The target is the phosphocarrier protein HPr from Clostridia.

Target sequence: MIERSFILKDEMGLHARPAAMLMVRMLHVSSSVEIICGDRRADGKDVMSIMAMNTVAGDEVTFRIDGPDEDAAMKEVESVLAADA

Starting minibinder sequence: PSPRERELRRIEARFQERIRRGMLRHVTPIVYLYPTAEVIEITIEFGEQFTRFTMTVERLRREGRLTRRILLALIRRMERLFRRLVRRLRRAIQ

Predicted structure:
């Protein structure tokens, strides 16, 4: 299990488009992917749960990834979130 | 919260769970197998409609204008949009 935190830069946070891109990338990952922001949690393979977090720019989100491909999965997350930078 | 507000919250929660399960059952497998730009854009469009639904419900609740009748009408509209989403996705991968 590994964790890494990111500061969201998109003014609308993990809205429909970035949430869908995360789901697409994470669906092919064997590891579990949890997204945490304060008290809110989402499944990185579930676009509806990601959007329901209602994040905004400046929010710190933590990805908790656990499984055989966790390192590769975290690199995919970094790639998706860096595209917003 | 009043008994009425608790009822409205239960109705909304049951609907959101139905949509979440419907997405996992009917949409996620298509996105998994066919992650094309068209499939992704159709899915995003539904996500935007769902966001508008949640914002509308929240606004009406804040304004004291959310009734059982209005909530059910908004839910029925979202259920029609979800069925259309599934049809559009299935057509896109044929």
């Amino acid at each position: 299990m590994i964790e890494r935190s990111f500061i969201l830069k998109d003014e609308m946070g993990l809205h429909a488009r970035p949430a869908a891109m995360l789901m697409v990338r994470m669906l092919h990952v064997s590891s579990s992917v949890e997204i945490i922001c304060g008290d809110r949690r989402a499944d990185g393979k579930d676009v509806m749960s990601i959007m329901a977090m209602n994040t905004v720019a400046g929010d710190e989100v933590t990805f908790r990834i656990d499984g055989p491909d966790e390192d590769a999965a975290m690199k995919e997350v970094e790639s998706v979130l860096a595209a917003d930078a | 919260p009043s008994p009425r507000e608790r009822e409205l919250r239960r109705i909304e929660a049951r609907f959101q769970e139905r949509i979440r399960r419907g997405m996992l059952r009917h949409v996620t497998p298509i996105v998994y197998l066919y992650p094309t730009a068209e499939v992704i854009e159709i899915t995003i469009e539904f996500g935007e409609q769902f966001t508008r639904f949640t914002m509308t419900v929240e606004r009406l609740r804040r304004e004291g204008r959310l009734t059982r009748r209005i909530l059910l009408a908004l839910i029925r509209r979202m259920e029609r949009l979800f069925r259309r989403l599934v049809r559009r996705l299935r057509r896109a991968i044929q």

All structures and binding outcomes here are computed predictions, not measurements.

The first design puts tryptophan in place of Gln16 and phenylalanine in place of Met23, both in the binder's first helix, and the pair is predicted to enhance affinity. Gln16 has no steady partner, whereas tryptophan reaches the target's Met48 and Ala52. Phenylalanine keeps the old contact with Met48 and adds the target's Val47 and its own Met23. Both rings cover nonpolar surface, so either could account for the gain. This design becomes the baseline.

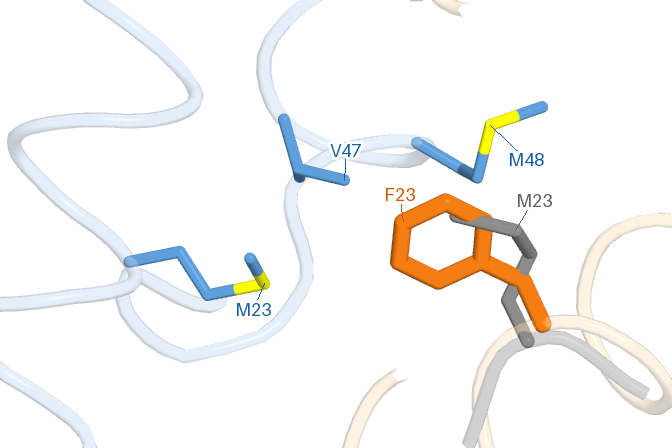
Phenylalanine (orange) in place of the binder's Met23 (gray), with the target's Met23, Val47 and Met48 (blue). These views use one predicted model apiece and draw its polar contacts as dashes; some don't hold up in repeat predictions, and the text doesn't count them.

In terms of predicted binding, serine in place of Tyr32, also in the first helix, is a long step backward from the baseline. Tyrosine lies against the target's Leu27 and His28 and makes a backbone hydrogen bond to His28. The much smaller serine only grazes them, which suggests that this patch needs a side chain with more reach.

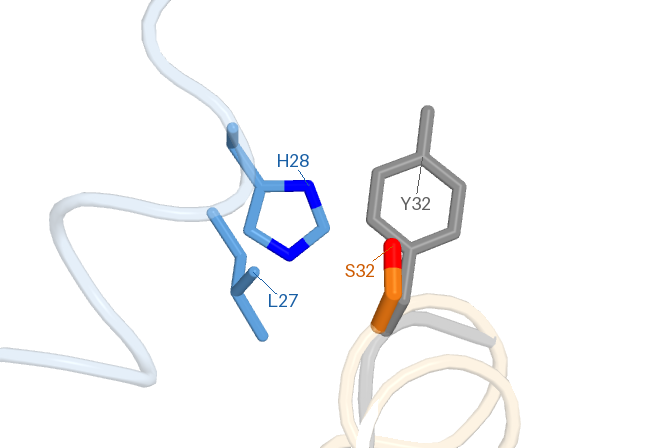
Serine in place of Tyr32, beside the target's Leu27 and His28.

If the binder takes on leucine in place of Ile42, in its second helix, its engagement with the target is expected to improve. Neither side chain makes lasting contact with HPr, so the interface does not explain the gain. Leucine generally suits a helix better than isoleucine does, which may help. Leu42 joins the baseline.

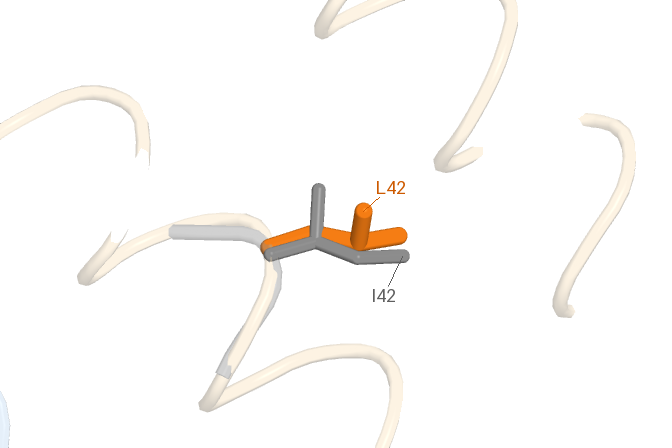
Leucine in place of Ile42, with no target residue near enough to draw.

Relative to this new baseline, serine in place of Tyr32 makes the modelled interaction weaker. This time serine keeps the backbone hydrogen bond to the target's His28, but the packing against Leu27 and His28 is again lost. The hydrogen bond apparently cannot stand in for the ring, and tyrosine stays.

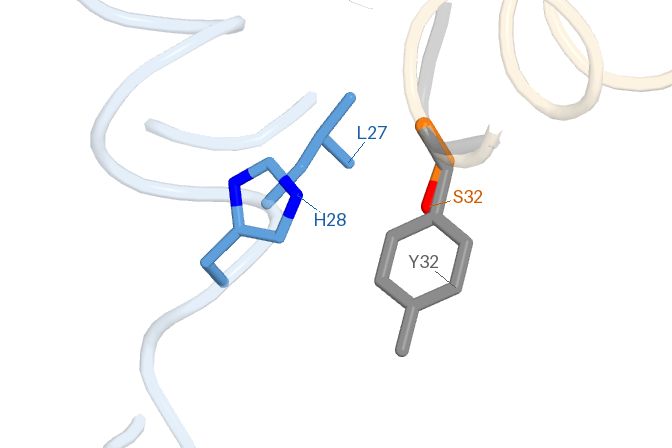
Serine in place of Tyr32, with the target's Leu27 and His28.

From what the model says, serine in place of Arg20 together with arginine in place of Gly47 likely diminishes binding a great deal. In the baseline, Arg20 on the first helix forms a salt bridge with the target's Asp46 and rests on Met48, while Gly47 on the second helix just brushes the target's Ala16 and Met51. The variant cannot be placed on HPr with confidence, so its contacts are unknown. Losing the salt bridge could be responsible, as could pushing a charge toward a nonpolar patch.

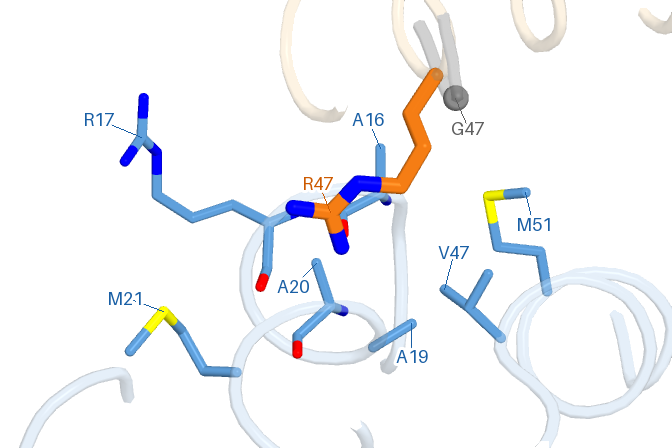
Arginine in place of Gly47, laid onto the baseline's pose, with the target's Ala16, Arg17, Ala19, Ala20, Met21, Val47 and Met51.

The next design has arginine in place of Glu48, on the second helix, and the prediction classes it as strongly affinity-reducing. Glutamate makes only glancing contact with the target's Ala16, but arginine brings a positive charge close to the target's Arg17. Repulsion is the likely cost, and the binder's Trp16 also loses its contact with the target's Met48. A position can make little contact and still be sensitive to charge.

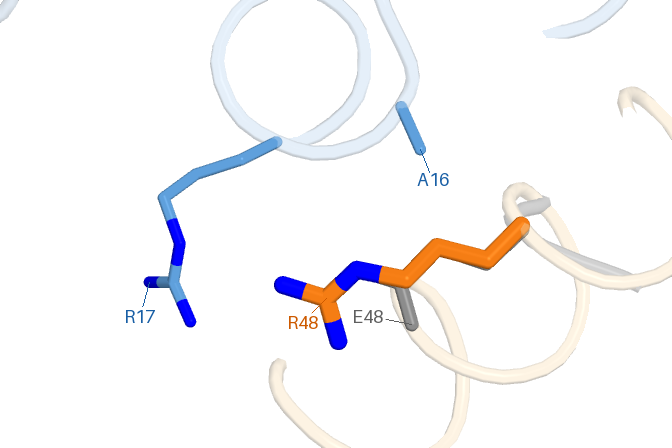
Arginine in place of Glu48, near the target's Ala16 and Arg17.

For computed binding, tryptophan in place of Phe23 plus lysine in place of Leu24 is a major setback from the baseline. The contacts of these first-helix residues offer no clear reason. Tryptophan meets the target's Met23, Val47 and Met48, just as phenylalanine does, and lysine turns leucine's packing against Asp46 into a salt bridge. The binder's Ile19 even gains a contact with Met48. Neither replacement can be blamed alone, and both are dropped.

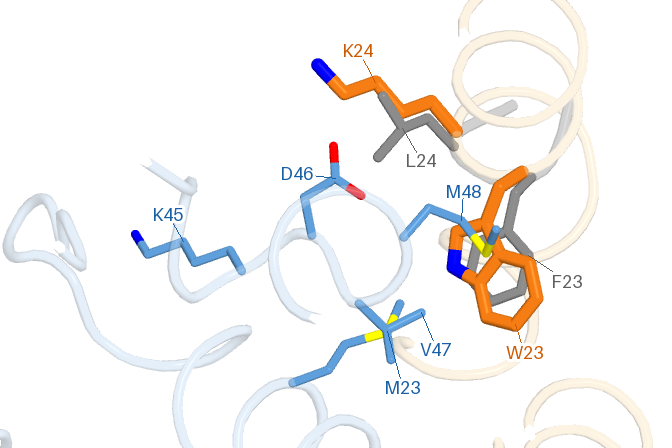
Tryptophan in place of Phe23 and lysine in place of Leu24, with the target's Met23, Lys45, Asp46, Val47 and Met48.

With alanine in place of Leu33, the binder's engagement with the target is expected to be preserved. This first-helix position is next to Tyr32, yet neither leucine nor alanine holds a contact with HPr, so trimming it probably removes little that matters. The baseline keeps leucine.

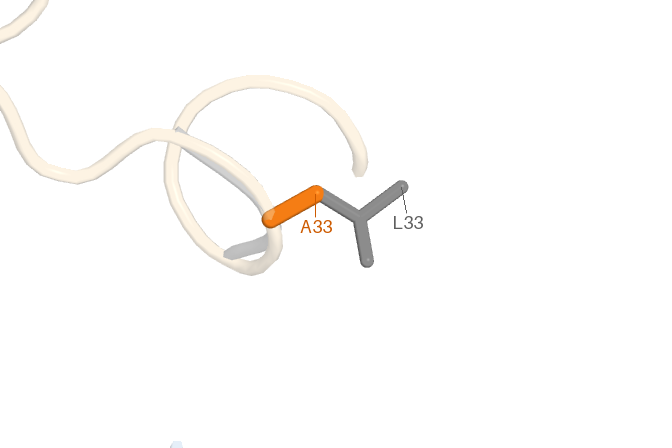
Alanine in place of Leu33, with no target residue close enough to show.

Compared with the baseline, valine in place of Ile40 leaves the predicted interaction about as strong. Isoleucine, on the second helix, sits against the target's Val24. Valine is one carbon smaller and only skims Val24 and Met21. Loosening this nonpolar contact seems to cost little, but it gains nothing either, and Ile40 remains.

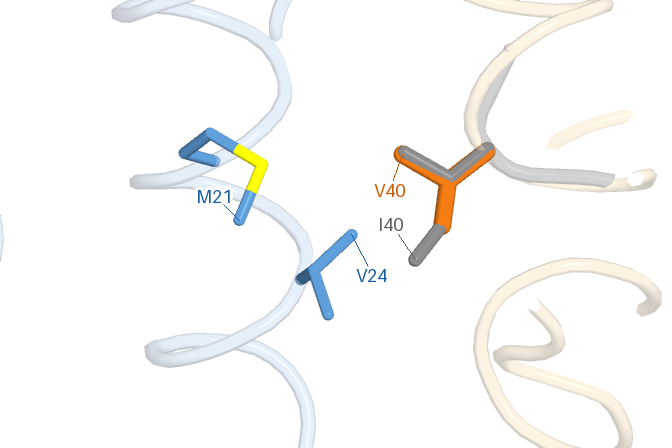
Valine in place of Ile40, next to the target's Met21 and Val24.

According to the model, arginine in place of Phe23 likely weakens binding sharply. Phenylalanine covers the nonpolar cluster of the target's Met23, Val47 and Met48. Arginine retains only Met48 and forms a salt bridge with Asp46. The pose shifts, the binder's Arg20 loses its own bridge to Asp46, and Trp16 comes off Met48. The design appears to trade one salt bridge for another while giving up hydrophobic packing.

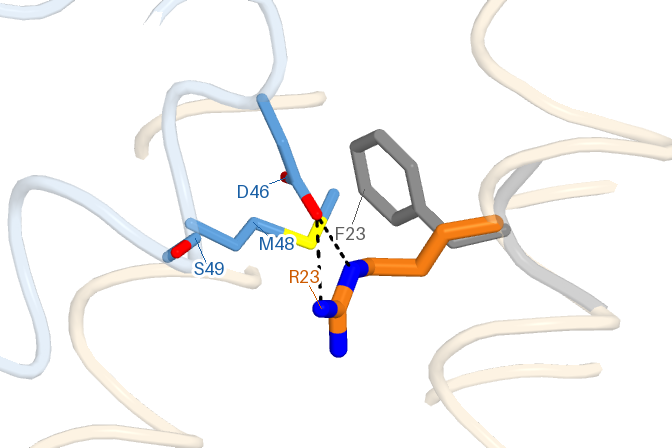
Arginine in place of Phe23, with the old binder laid onto the new pose and the target's Asp46, Met48 and Ser49 drawn.

Another design combines leucine in place of Gly47 with valine in place of Phe50, both in the second helix, and is predicted to be affinity-neutral. Where glycine hardly reaches HPr, leucine nestles against the target's Ala16, Ala20, Val47 and Met51. Valine keeps phenylalanine's contact with the target's Met48 and adds Met51. Perhaps the added leucine and the lost ring offset each other, or perhaps neither matters much. The baseline is unchanged.

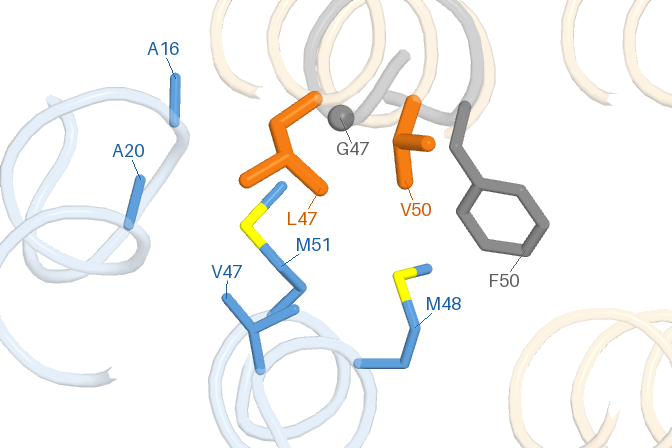
Leucine in place of Gly47 and valine in place of Phe50, with the target's Ala16, Ala20, Val47, Met48 and Met51.

In terms of modelled binding, methionine in place of Glu41 falls far behind the baseline. This second-helix glutamate forms a salt bridge with the target's Arg17, while the uncharged methionine finds no stable partner. A new contact between the binder's Ile19 and the target's Met48 does not make up the difference. Together with the result at Glu48, this suggests that Arg17 is best met by negative charge.

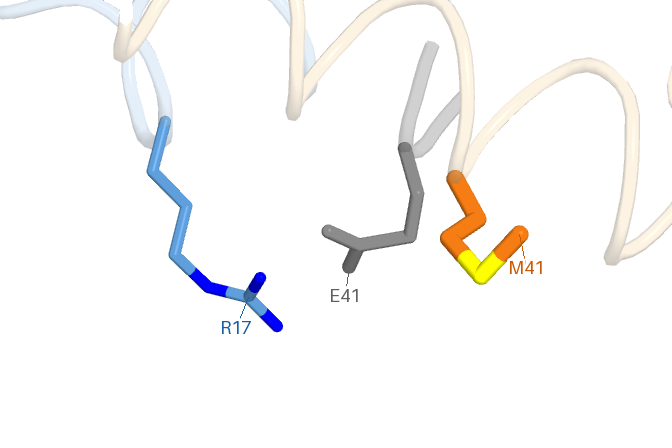
Methionine in place of Glu41, with the target's Arg17.

If the binder carries alanine in place of Gly22, its hold on the target is predicted to strengthen. The contacts do not show why: neither residue steadily touches HPr, and the binder's Trp16 actually loses its packing on the target's Met48. One plausible reason is that alanine stabilizes the first helix, since flexible glycine tends to disfavor helices. Ala22 is carried into the baseline.

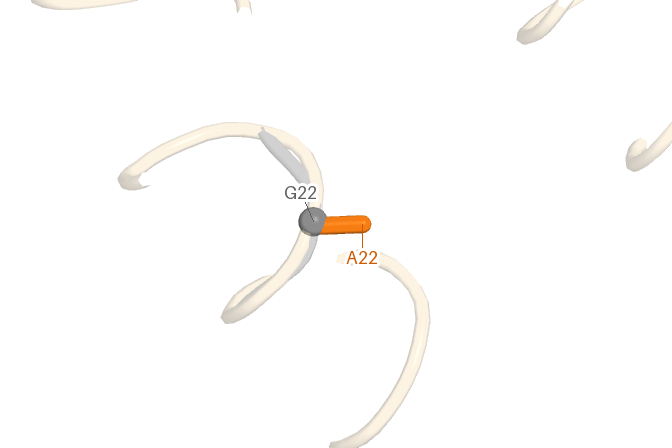
Alanine in place of Gly22, with no target residue within drawing range.

Relative to that baseline, threonine in place of Trp16 makes the computed interaction neither clearly stronger nor weaker. By now tryptophan rests only on the target's Ala52. Threonine has no consistent contact, and the binder's Ile19 picks up one with the target's Met48. The large ring looks dispensable in this setting, though that does not settle what it contributed when it first arrived. Trp16 stays.

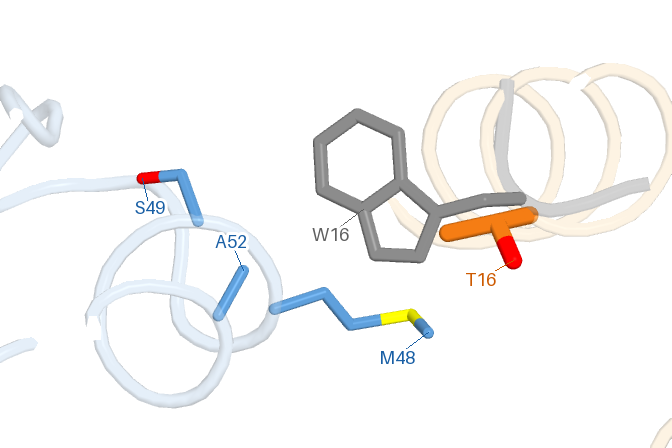
Threonine in place of Trp16, with the target's Met48, Ser49 and Ala52.

The model indicates that leucine in place of Arg20, paired with valine in place of Phe50, likely reduces binding severely. Leucine still touches the target's Met48 but cannot form the salt bridge to Asp46, and the binder's Trp16 lets go of Ala52. Valine again meets the target's Met48 and Met51. Because it appeared earlier in a neutral design, the missing salt bridge is the likelier cause, although neither replacement is tested alone.

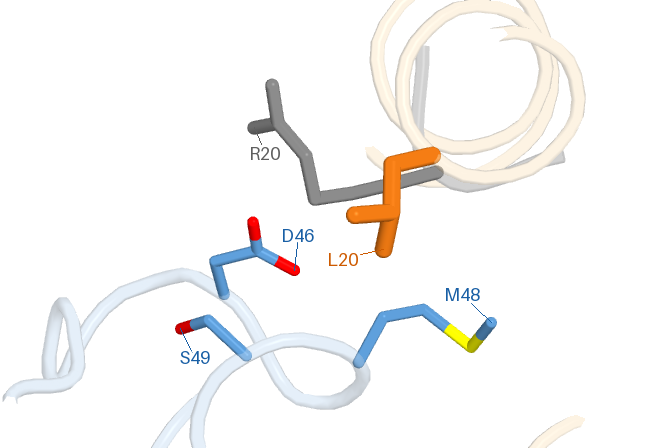
Leucine in place of Arg20, with the target's Asp46, Met48 and Ser49.

A design with alanine in place of Ile44 and arginine in place of Phe50 is computed to be strongly affinity-reducing. From the second helix, Ile44 normally lies against the target's Arg17 and Ala20, and Phe50 against Met48. No reliable binding arrangement emerges for the variant. Shrinking one hydrophobic side chain and swapping another for a charged one may strip away too much packing, but their shares cannot be separated.

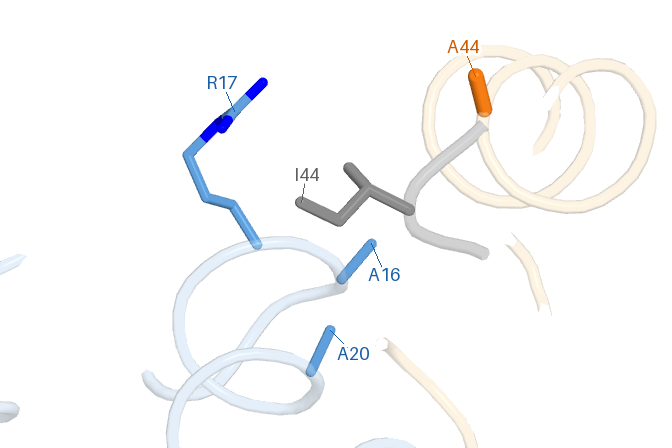
Alanine in place of Ile44, laid onto the baseline's pose, with the target's Ala16, Arg17 and Ala20.

As for tryptophan in place of Val31, predicted binding takes a large step down from the baseline. Valine, on the first helix, fits against the target's Met23 and Leu27. With tryptophan, the model cannot settle on a trustworthy pose. The simplest inference is that the bulky ring has no room where the compact valine fits.

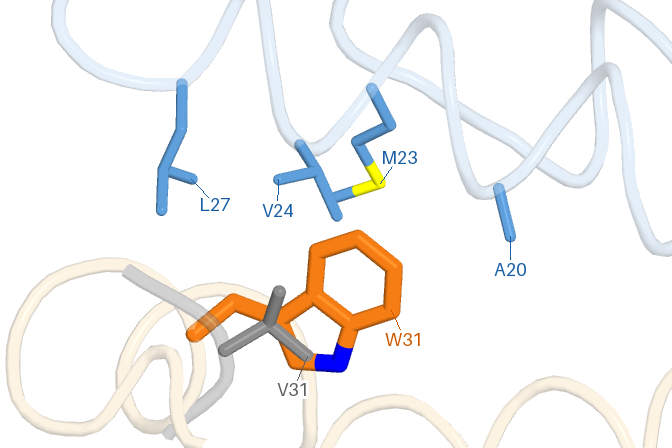
Tryptophan in place of Val31, with the target's Ala20, Met23, Val24 and Leu27.

The best design overall carries tryptophan in place of Gln16, alanine in place of Gly22, phenylalanine in place of Met23 and leucine in place of Ile42. It is predicted to bind far better than the starting design, and its interface is modelled with confidence.

Final sequence: PSPRERELRRIEARFWERIRRAFLRHVTPIVYLYPTAEVIELTIEFGEQFTRFTMTVERLRREGRLTRRILLALIRRMERLFRRLVRRLRRAIQ

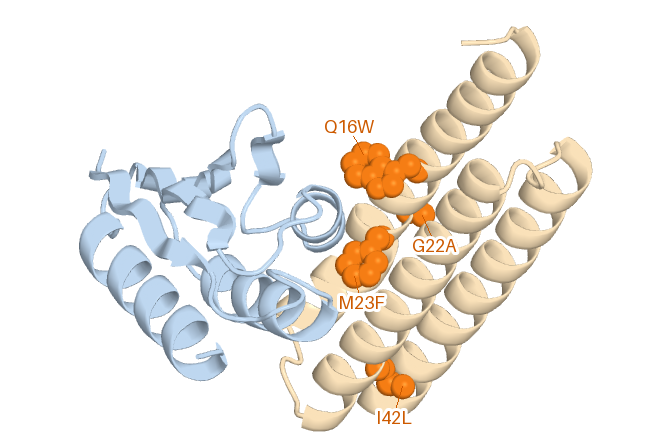
The whole final complex, with the target in pale blue, the binder in pale orange and the side chains that differ from the start as orange spheres.

The predictions favor a binder that covers HPr's nonpolar surface and pairs with two of its charges. The binder's Arg20 supplies a positive partner for the target's Asp46, and Glu41 a negative one for Arg17. On the first helix, they favor phenylalanine at position 23 against the target's Val47 and Met48, compact valine at 31 against Met23 and Leu27, and tyrosine at 32 against Leu27 and His28. The binder's Leu24 and Thr28 add supporting contacts.

On the second helix, hydrophobic Ile40, Ile44 and Phe50 complete the interface, with valine tolerated at 40 and, alongside leucine at 47, at 50. Away from the interface, the predictions favor helix-friendly alanine at 22 and leucine at 42. They argue against removing either salt bridge, putting arginine at binder position 23 or 48, cutting Tyr32 down to serine, or placing a bulky ring at 31.